# Nanobody variants against a Terrisporobacter phospholipase C/D domain

A glutamine at the end of a helix sat in the middle of this site on the phospholipase C/D domain-containing protein from Terrisporobacter, with further helices on either side. Everything said here about binding, structures and outcomes alike, came from computational prediction rather than measurement.

Target sequence: MPGTYAHYAFGKKVLEQVDDEVSKIISKNIDLFFIGLHGPDIFFYYKPILYHNPTNKLGHSIHYEKANIFFEKSINIIKKSNDKEKSLAYAFGFLCHFMLDSECHPYINKTTKYENLSHTEIESEFDKLLINKEGKNPFSVDLTTHINADSTLAEVISPFFDTDTSKITRALKSMKFYNSIFNTPNKISRFIIFSGLKISALYNKLHGIFFNLDENPRCKNICLNIENLYDCSINKAANILEDFYTSIKNNSPLPQRLNRNFE

Starting nanobody (VHH): QVQLVESGGGVVQPGRSLRLSCAASGFTLGRYRMGWYRQAPGKQRELVASITGKRGKTNYADSVKGRFTISRDNSKNTMYLQMNSLKPEDTAVYYCAKTWLTSPRFVEYWGQGTQVTVSS

Predicted starting complex, target first:
């Protein structure tokens, strides 16, 4: 489900629903919230050509761990942070990413089995639906204008993953680069890019960024069902952000909803 | 096209009440965070009150808390600001706004504004 645009759009809709306390923290630190919306997905962009790449593999490992493990660690990072509100804003974005993934992936995973469609094609078709609904062109919109690859932001993020600031910065810059080159309607450019991805074994990781020129009619009803799940998840995510903040303020247990993986 | 039209401003004596209205078109008002902002002469535009989208949670500036009430009627696609116990310092141009966060820099659409003047 959650392509780059879907996560960004979802996060903005959640912000329309959160209470004033959460809203104020995010407003002051919007760039960190926006990066958080992409969760561990940013690591898929870290040096994707390299065979032995533990930083790149963080994206996979985090998706299959229970989210409460990450968020309990996040609480400790926030409490020790020089600027707790910056660390909170990142964590709030990460919660949005988790909520959208965990609400929609069961449906998408079932659908790929029954409909013989790729996971990434379903995600890209849903992104196009959302972009079109905003009156924008999927092939000219910059999918990562909200991502600021500044090293000072990466300093806030790197403790969440026990990694270097430079690795976070590179992942973010790569994310912006790959998203910028895949949004072309030119058939020759598309052929060259797809061929390069297949030769480099990156196709399955990155092909979902690459929109189909035409709508896939097999995805039409699937995308409407995903949109219903997406819409129903907005208030649930707003509640989880507020409950997470309450857990930190009251030193009380995290919400039970976080006791599952992203899949 | 998104359009926000304010009405209900005017000149009133201190202690009196006014009700501002904001009629929205081009979108479903009740789905989005909406706000009332004001700008006094020589001052920056500031949040007065906001209401979240479907959840309908309200927030008020400290200077108006207990005196002003934000509300909406989704069947009329209209937002309201009930302003009670008005003071001279409430004198400003009041703006309706569609936004996703409360800071003015995140406002997507502004109304034209309506003048409220509180004077003896």

Residues were numbered sequentially along each chain, without an antibody numbering scheme. The nanobody's CDR2 lay against that glutamine, Q17, CDR1 met the target's neighbouring E16, and CDR3 covered the surface around target L15, S27 and I30. Each step was compared with the baseline, the best design up to that point.

## The CDR3 patch and the CDR2 loop

In step 1, F106Q in CDR3 made the modelled interaction weaker. The phenylalanine had rested against target S27 and I30, whereas the glutamine variant could not be placed on the target with confidence. A polar amide was probably a poor substitute for a ring beside the nonpolar I30.

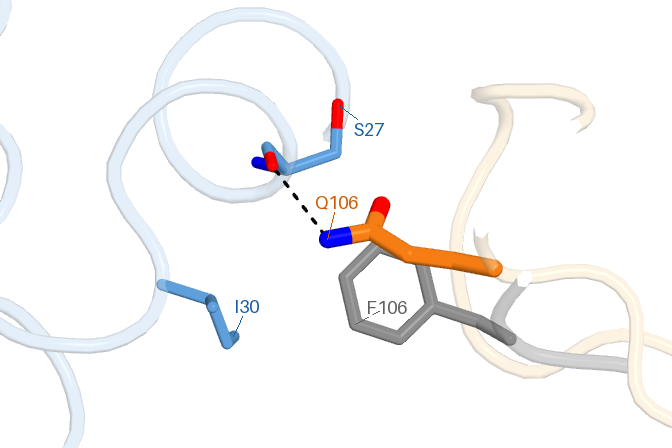
F106Q beside target S27 and I30, with the old side chain in gray, the new one in orange and target residues in blue. In every panel, a dashed line is a polar contact in that particular model; a bond that most other predictions lack is treated as absent in the text.

Step 2, N59K in CDR2, gave a poorer predicted binder. The asparagine had lain against target D20 and hydrogen-bonded to it. Lysine might seem a natural partner for an aspartate, but no reliable binding mode emerged, perhaps because the spacing suited a short side chain.

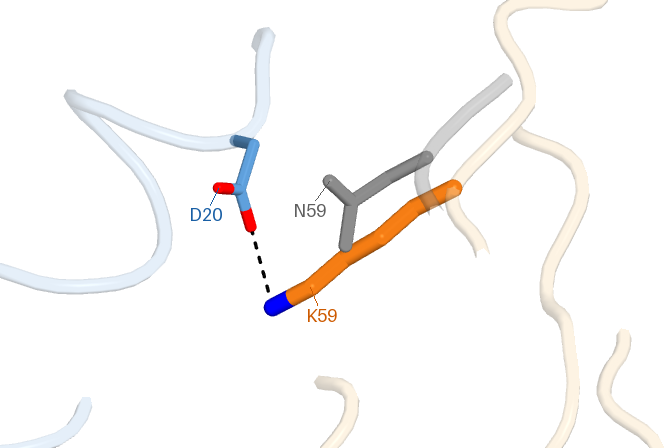
N59K with target D20.

Step 3 combined K54T in CDR2 with W100L in CDR3, and the modelled interaction became much stronger. K54 had bonded to target Q17 only through its backbone. Threonine kept that bond and added hydrogen bonds from its hydroxyl to target Q17 and N235. Leucine retained the tryptophan's packing against target K12 and L15 but gave up I30 and F34. The added polar contacts, an easier fit for the smaller hydrophobic residue, or both could have explained the gain. Both replacements entered the baseline.

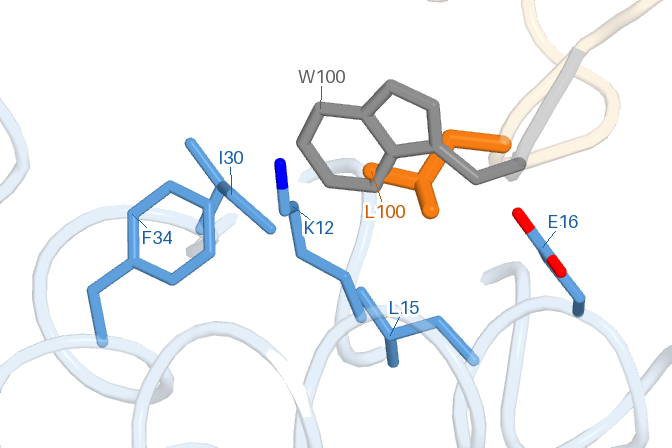
W100L among target K12, L15, E16, I30 and F34.

In step 4, the CDR2 pair G53N and R55I was predicted to be very harmful. G53 had made a backbone-to-backbone hydrogen bond with target E16. R55 had stretched along target Q17, N235 and A238, hydrogen-bonding to Q17 and N239 and forming a salt bridge with E242. The variant had no dependable placement. Isoleucine lacked arginine's reach and charge, and a side chain at position 53 may have crowded the close backbone approach, but the two effects could not be separated.

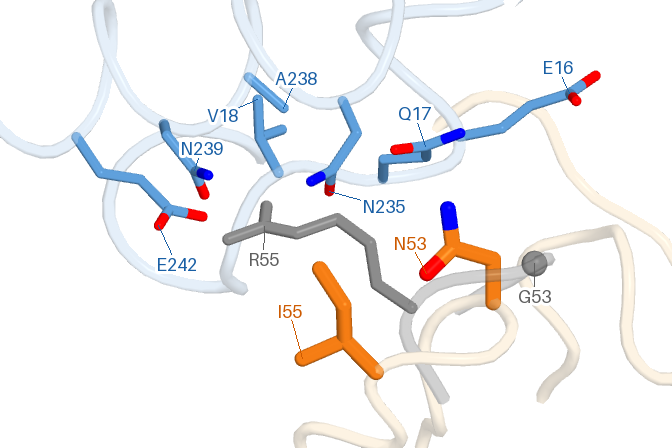
G53N and R55I with target E16, Q17, V18, N235, A238, N239 and E242.

## Around target S27 and E16

Step 5 introduced R105Y in CDR3, which was expected to hurt. Arginine had donated a hydrogen bond to the backbone of target S27, while tyrosine found no lasting contact. The rigid ring presumably could not position a donor as the flexible arginine had.

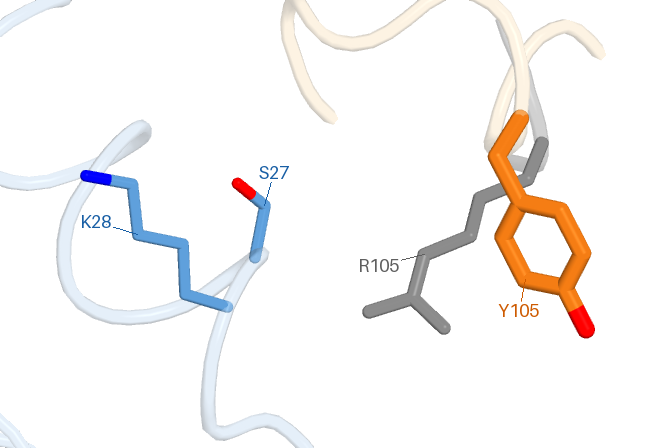
R105Y near target S27 and K28.

With Y32H in CDR1, step 6 produced a better predicted binder. Tyrosine had simply leaned on target E16. Histidine kept the packing and added a hydrogen bond to it, and the backbone of nanobody R33 gained a bond to E16 too. The smaller ring seemed to present a donor at a suitable distance from the glutamate. H32 was carried forward.

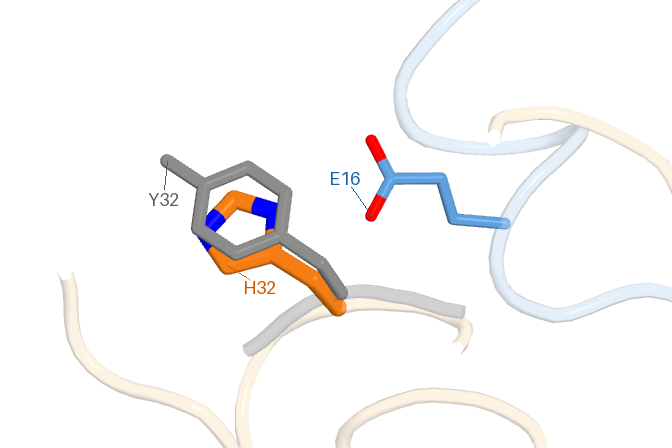
Y32H next to target E16.

Step 7, S103D in CDR3, was predicted to be helpful and joined the baseline. Serine and aspartate both only grazed target S27, so the contacts did not explain the gain. An effect on loop shape or charge balance was possible.

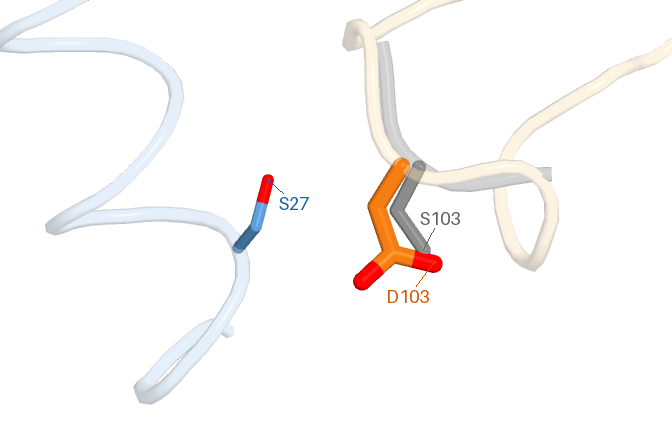
S103D with target S27.

## The backbone around target Q17

The replacement in step 8 was T52R in CDR2, and the modelled interaction got weaker. Threonine had sat against target Q17. Arginine instead hydrogen-bonded to the backbone of target Q17 and V18 and lay against V18 and D19, while nanobody L100 picked up contact with target E16. However, the nanobody lost backbone hydrogen bonds from R33 to target E16 and from G53 and R55 to target Q17. The larger residue apparently made its own contacts at the cost of unseating its neighbours.

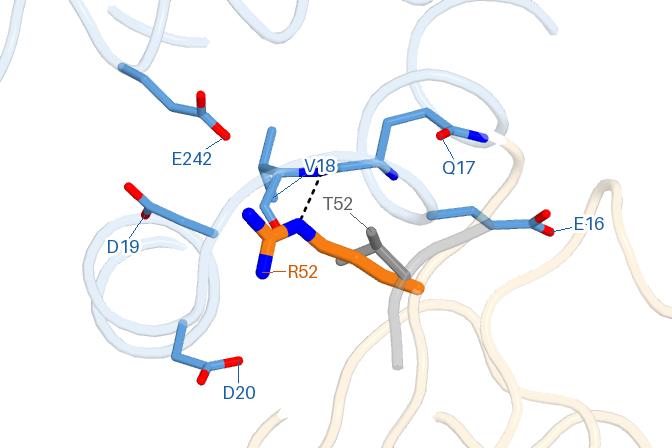
T52R with target E16, Q17, V18, D19, D20 and E242.

In step 9, R31A in CDR1 was predicted to be harmless but offered no gain, so the baseline kept arginine. Either residue hydrogen-bonded to target Q17 through its backbone, which suggested that the long side chain contributed little.

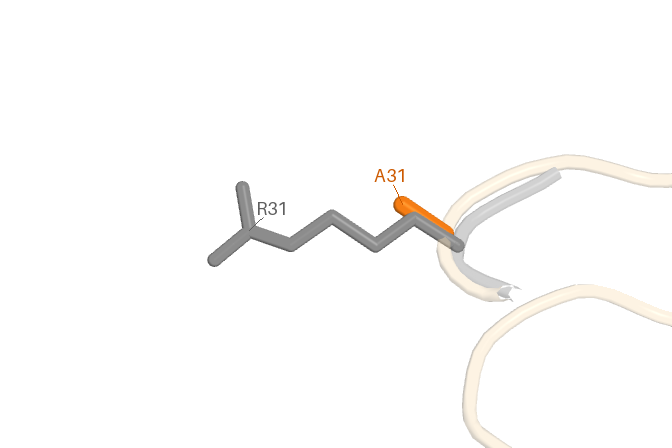
R31A, with no target residue near enough to be drawn.

## The target's S23 to I30 stretch and the CDR1 edge

T102S in CDR3, step 10, left the modelled interaction about as strong as before and was not adopted. Threonine had hydrogen-bonded to target S23 through both backbone and side chain, whereas serine only brushed target D20 and S23. The contacts did not reveal why losing those bonds cost so little.

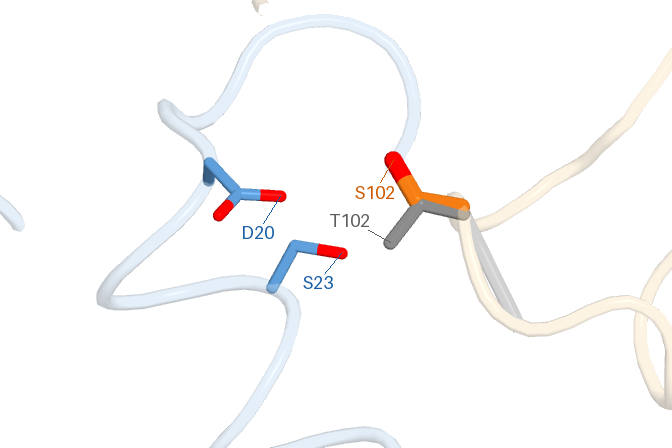
T102S beside target D20 and S23.

Step 11 made the CDR3 replacement F106L, yielding a poorer predicted binder. Leucine still touched target S27 but no longer reached I30. Nanobody L100 and L101 gained packing against target E16 and I26, respectively, but the hydrogen bonds from the R33 backbone to target E16 and from R105 to target S27 disappeared. Taken with F106Q, this suggested that the position needed the size or flat shape of the ring as well as its hydrophobicity.

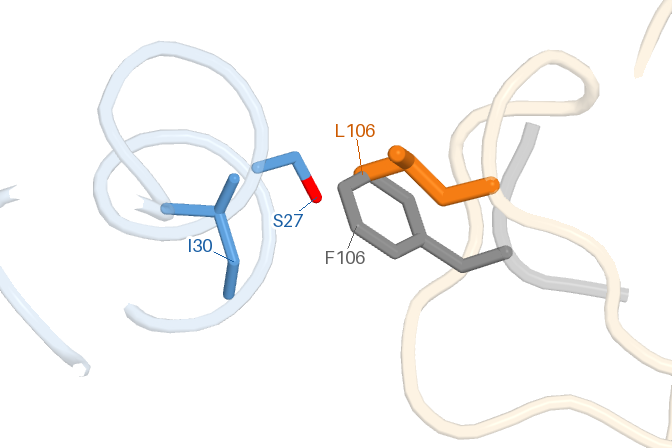
F106L with target S27 and I30.

In step 12, R31Q in CDR1 was expected neither to help nor to hurt, and the baseline stood. The backbone hydrogen bond to target Q17 gave way to glancing contact with E16 and Q17. With arginine, alanine and glutamine faring alike, this position appeared tolerant.

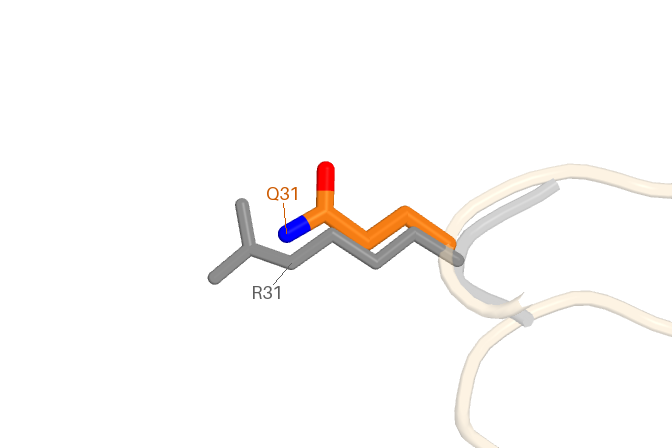
R31Q, shown without target residues because none lay close enough.

## From target L15 across to E242

Step 13 paired L101V with D103T in CDR3, and the result was a far poorer predicted binder. L101 had nestled against target L15, S23 and S27, and the shorter valine lost S23. Threonine at 103, like aspartate, scarcely met target S27. The bonds from the nanobody's R33 backbone to target E16 and from R105 to target S27 were also lost. A branch so close to the backbone at 101 may have shifted the loop, but the step also removed the aspartate favored in step 7, so neither replacement could take the blame alone.

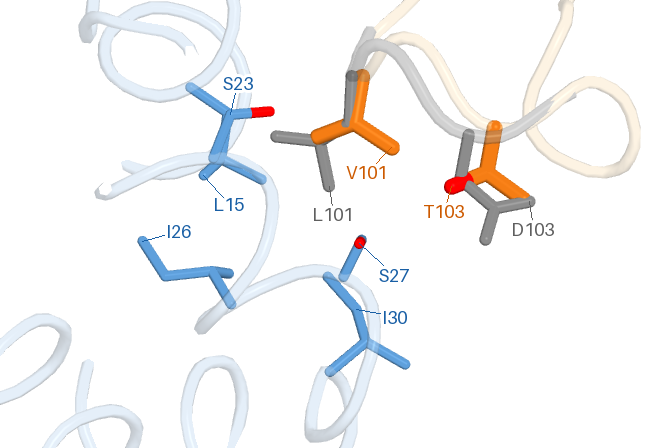
L101V and D103T with target L15, S23, I26, S27 and I30.

H32A in CDR1 weakened the modelled interaction in step 14. Alanine hardly reached target E16, losing histidine's packing and hydrogen bond, and the adjacent R33 lost its backbone bond to that glutamate. A new salt bridge from nanobody K98 to E16 did not compensate. Of the residues tried at 32, only histidine both packed against E16 and bonded to it, a likely reason for its advantage.

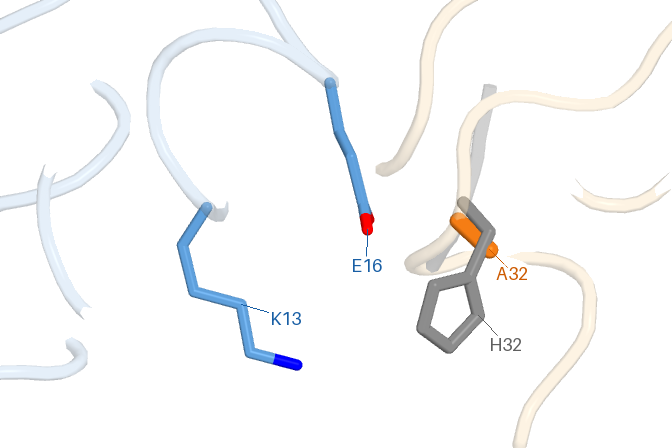
H32A near target K13 and E16.

In step 15, L101T and R105L in CDR3 were together predicted to be harmful. Threonine stayed against target L15 and S27 and hydrogen-bonded to S27, but lost the packing with S23. Leucine at 105 could not supply arginine's bond to the target S27 backbone and made no persistent contact. Elsewhere, nanobody R33 gained a salt bridge with target D20, and L100 exchanged target L15 for E16. The result fitted a preference for leucine at 101 and arginine at 105, without isolating either.

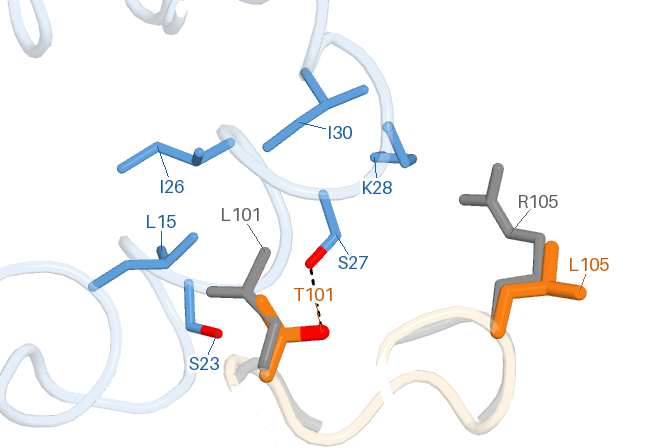
L101T and R105L with target L15, S23, I26, S27, K28 and I30.

Step 16 brought R55Q and K57N into CDR2, a combination expected to hurt. Glutamine only skimmed target Q17 and N239 in place of arginine's broad network, and asparagine held no stable contact, so neither salt bridge to target E242 survived. Hydrogen bonds from nanobody G53 to target Q17 and from T54 to target N235 went too, although L100 gained contact with target E16. Shorter, neutral side chains probably left CDR2 less well anchored to the helix carrying E242.

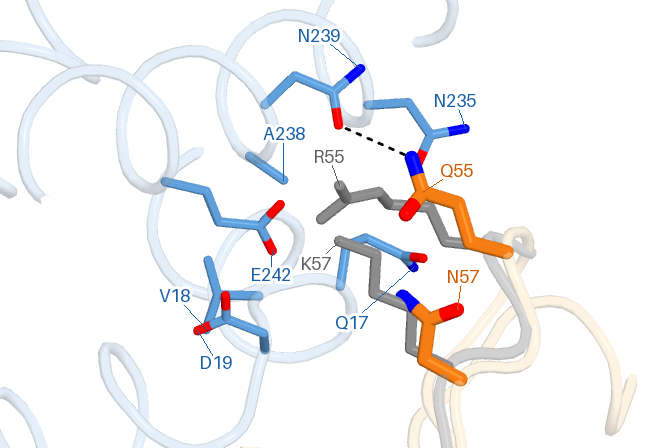
R55Q and K57N with target Q17, V18, D19, N235, A238, N239 and E242.

## The whole interface

The best design overall was the baseline set in step 7, carrying Y32H, K54T, W100L and S103D. It was a far better predicted binder than the start, and its interface was modelled with confidence.

Final nanobody: QVQLVESGGGVVQPGRSLRLSCAASGFTLGRHRMGWYRQAPGKQRELVASITGTRGKTNYADSVKGRFTISRDNSKNTMYLQMNSLKPEDTAVYYCAKTLLTDPRFVEYWGQGTQVTVSS

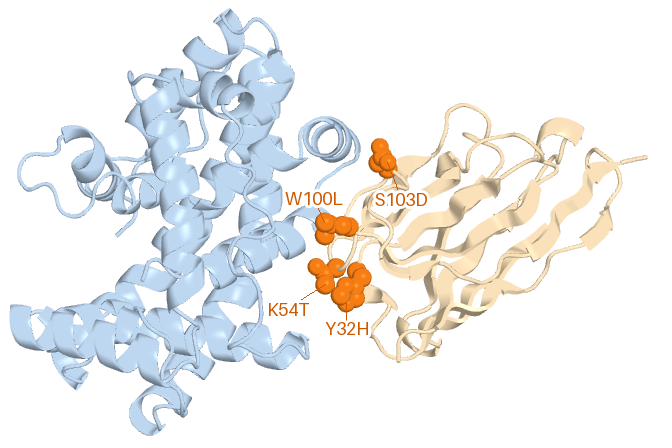
The final complex, with the target in pale blue, the nanobody in pale orange and the side chains that differed from the start as orange spheres.

At the centre of the site, the predictions favored a close, hydrogen-bonded fit around target E16 and Q17. This involved the CDR1 and CDR2 backbones, a histidine at 32, and R33 bonding to the backbone of target L15 and V18. Small residues occupied nanobody positions 52 to 54, with the T54 hydroxyl reaching target N235. Nearby, the predictions preferred long, positive side chains at 55 and 57 facing target E242, and a short amide at 59 facing target D20.

In CDR3, the favored design set leucines at 100 and 101 against target L15, an aromatic ring at 106 against target I30, and an arginine at 105 within reach of the target S27 backbone. Aspartate was preferred at 103 for no evident reason, while positions 31 and 102 tolerated the replacements tried. The preferences at 53, 54, 55, 57, 100 and 101 were less certain because they rested on paired replacements.

The predictions argued against bulk at 52, lysine at 59, trimming the side chains at 32, 101 or 106, and removing the positive residues at 55, 57 or 105. Contacts gained while backbone hydrogen bonds to target E16 or Q17 were lost did not yield a better predicted binder.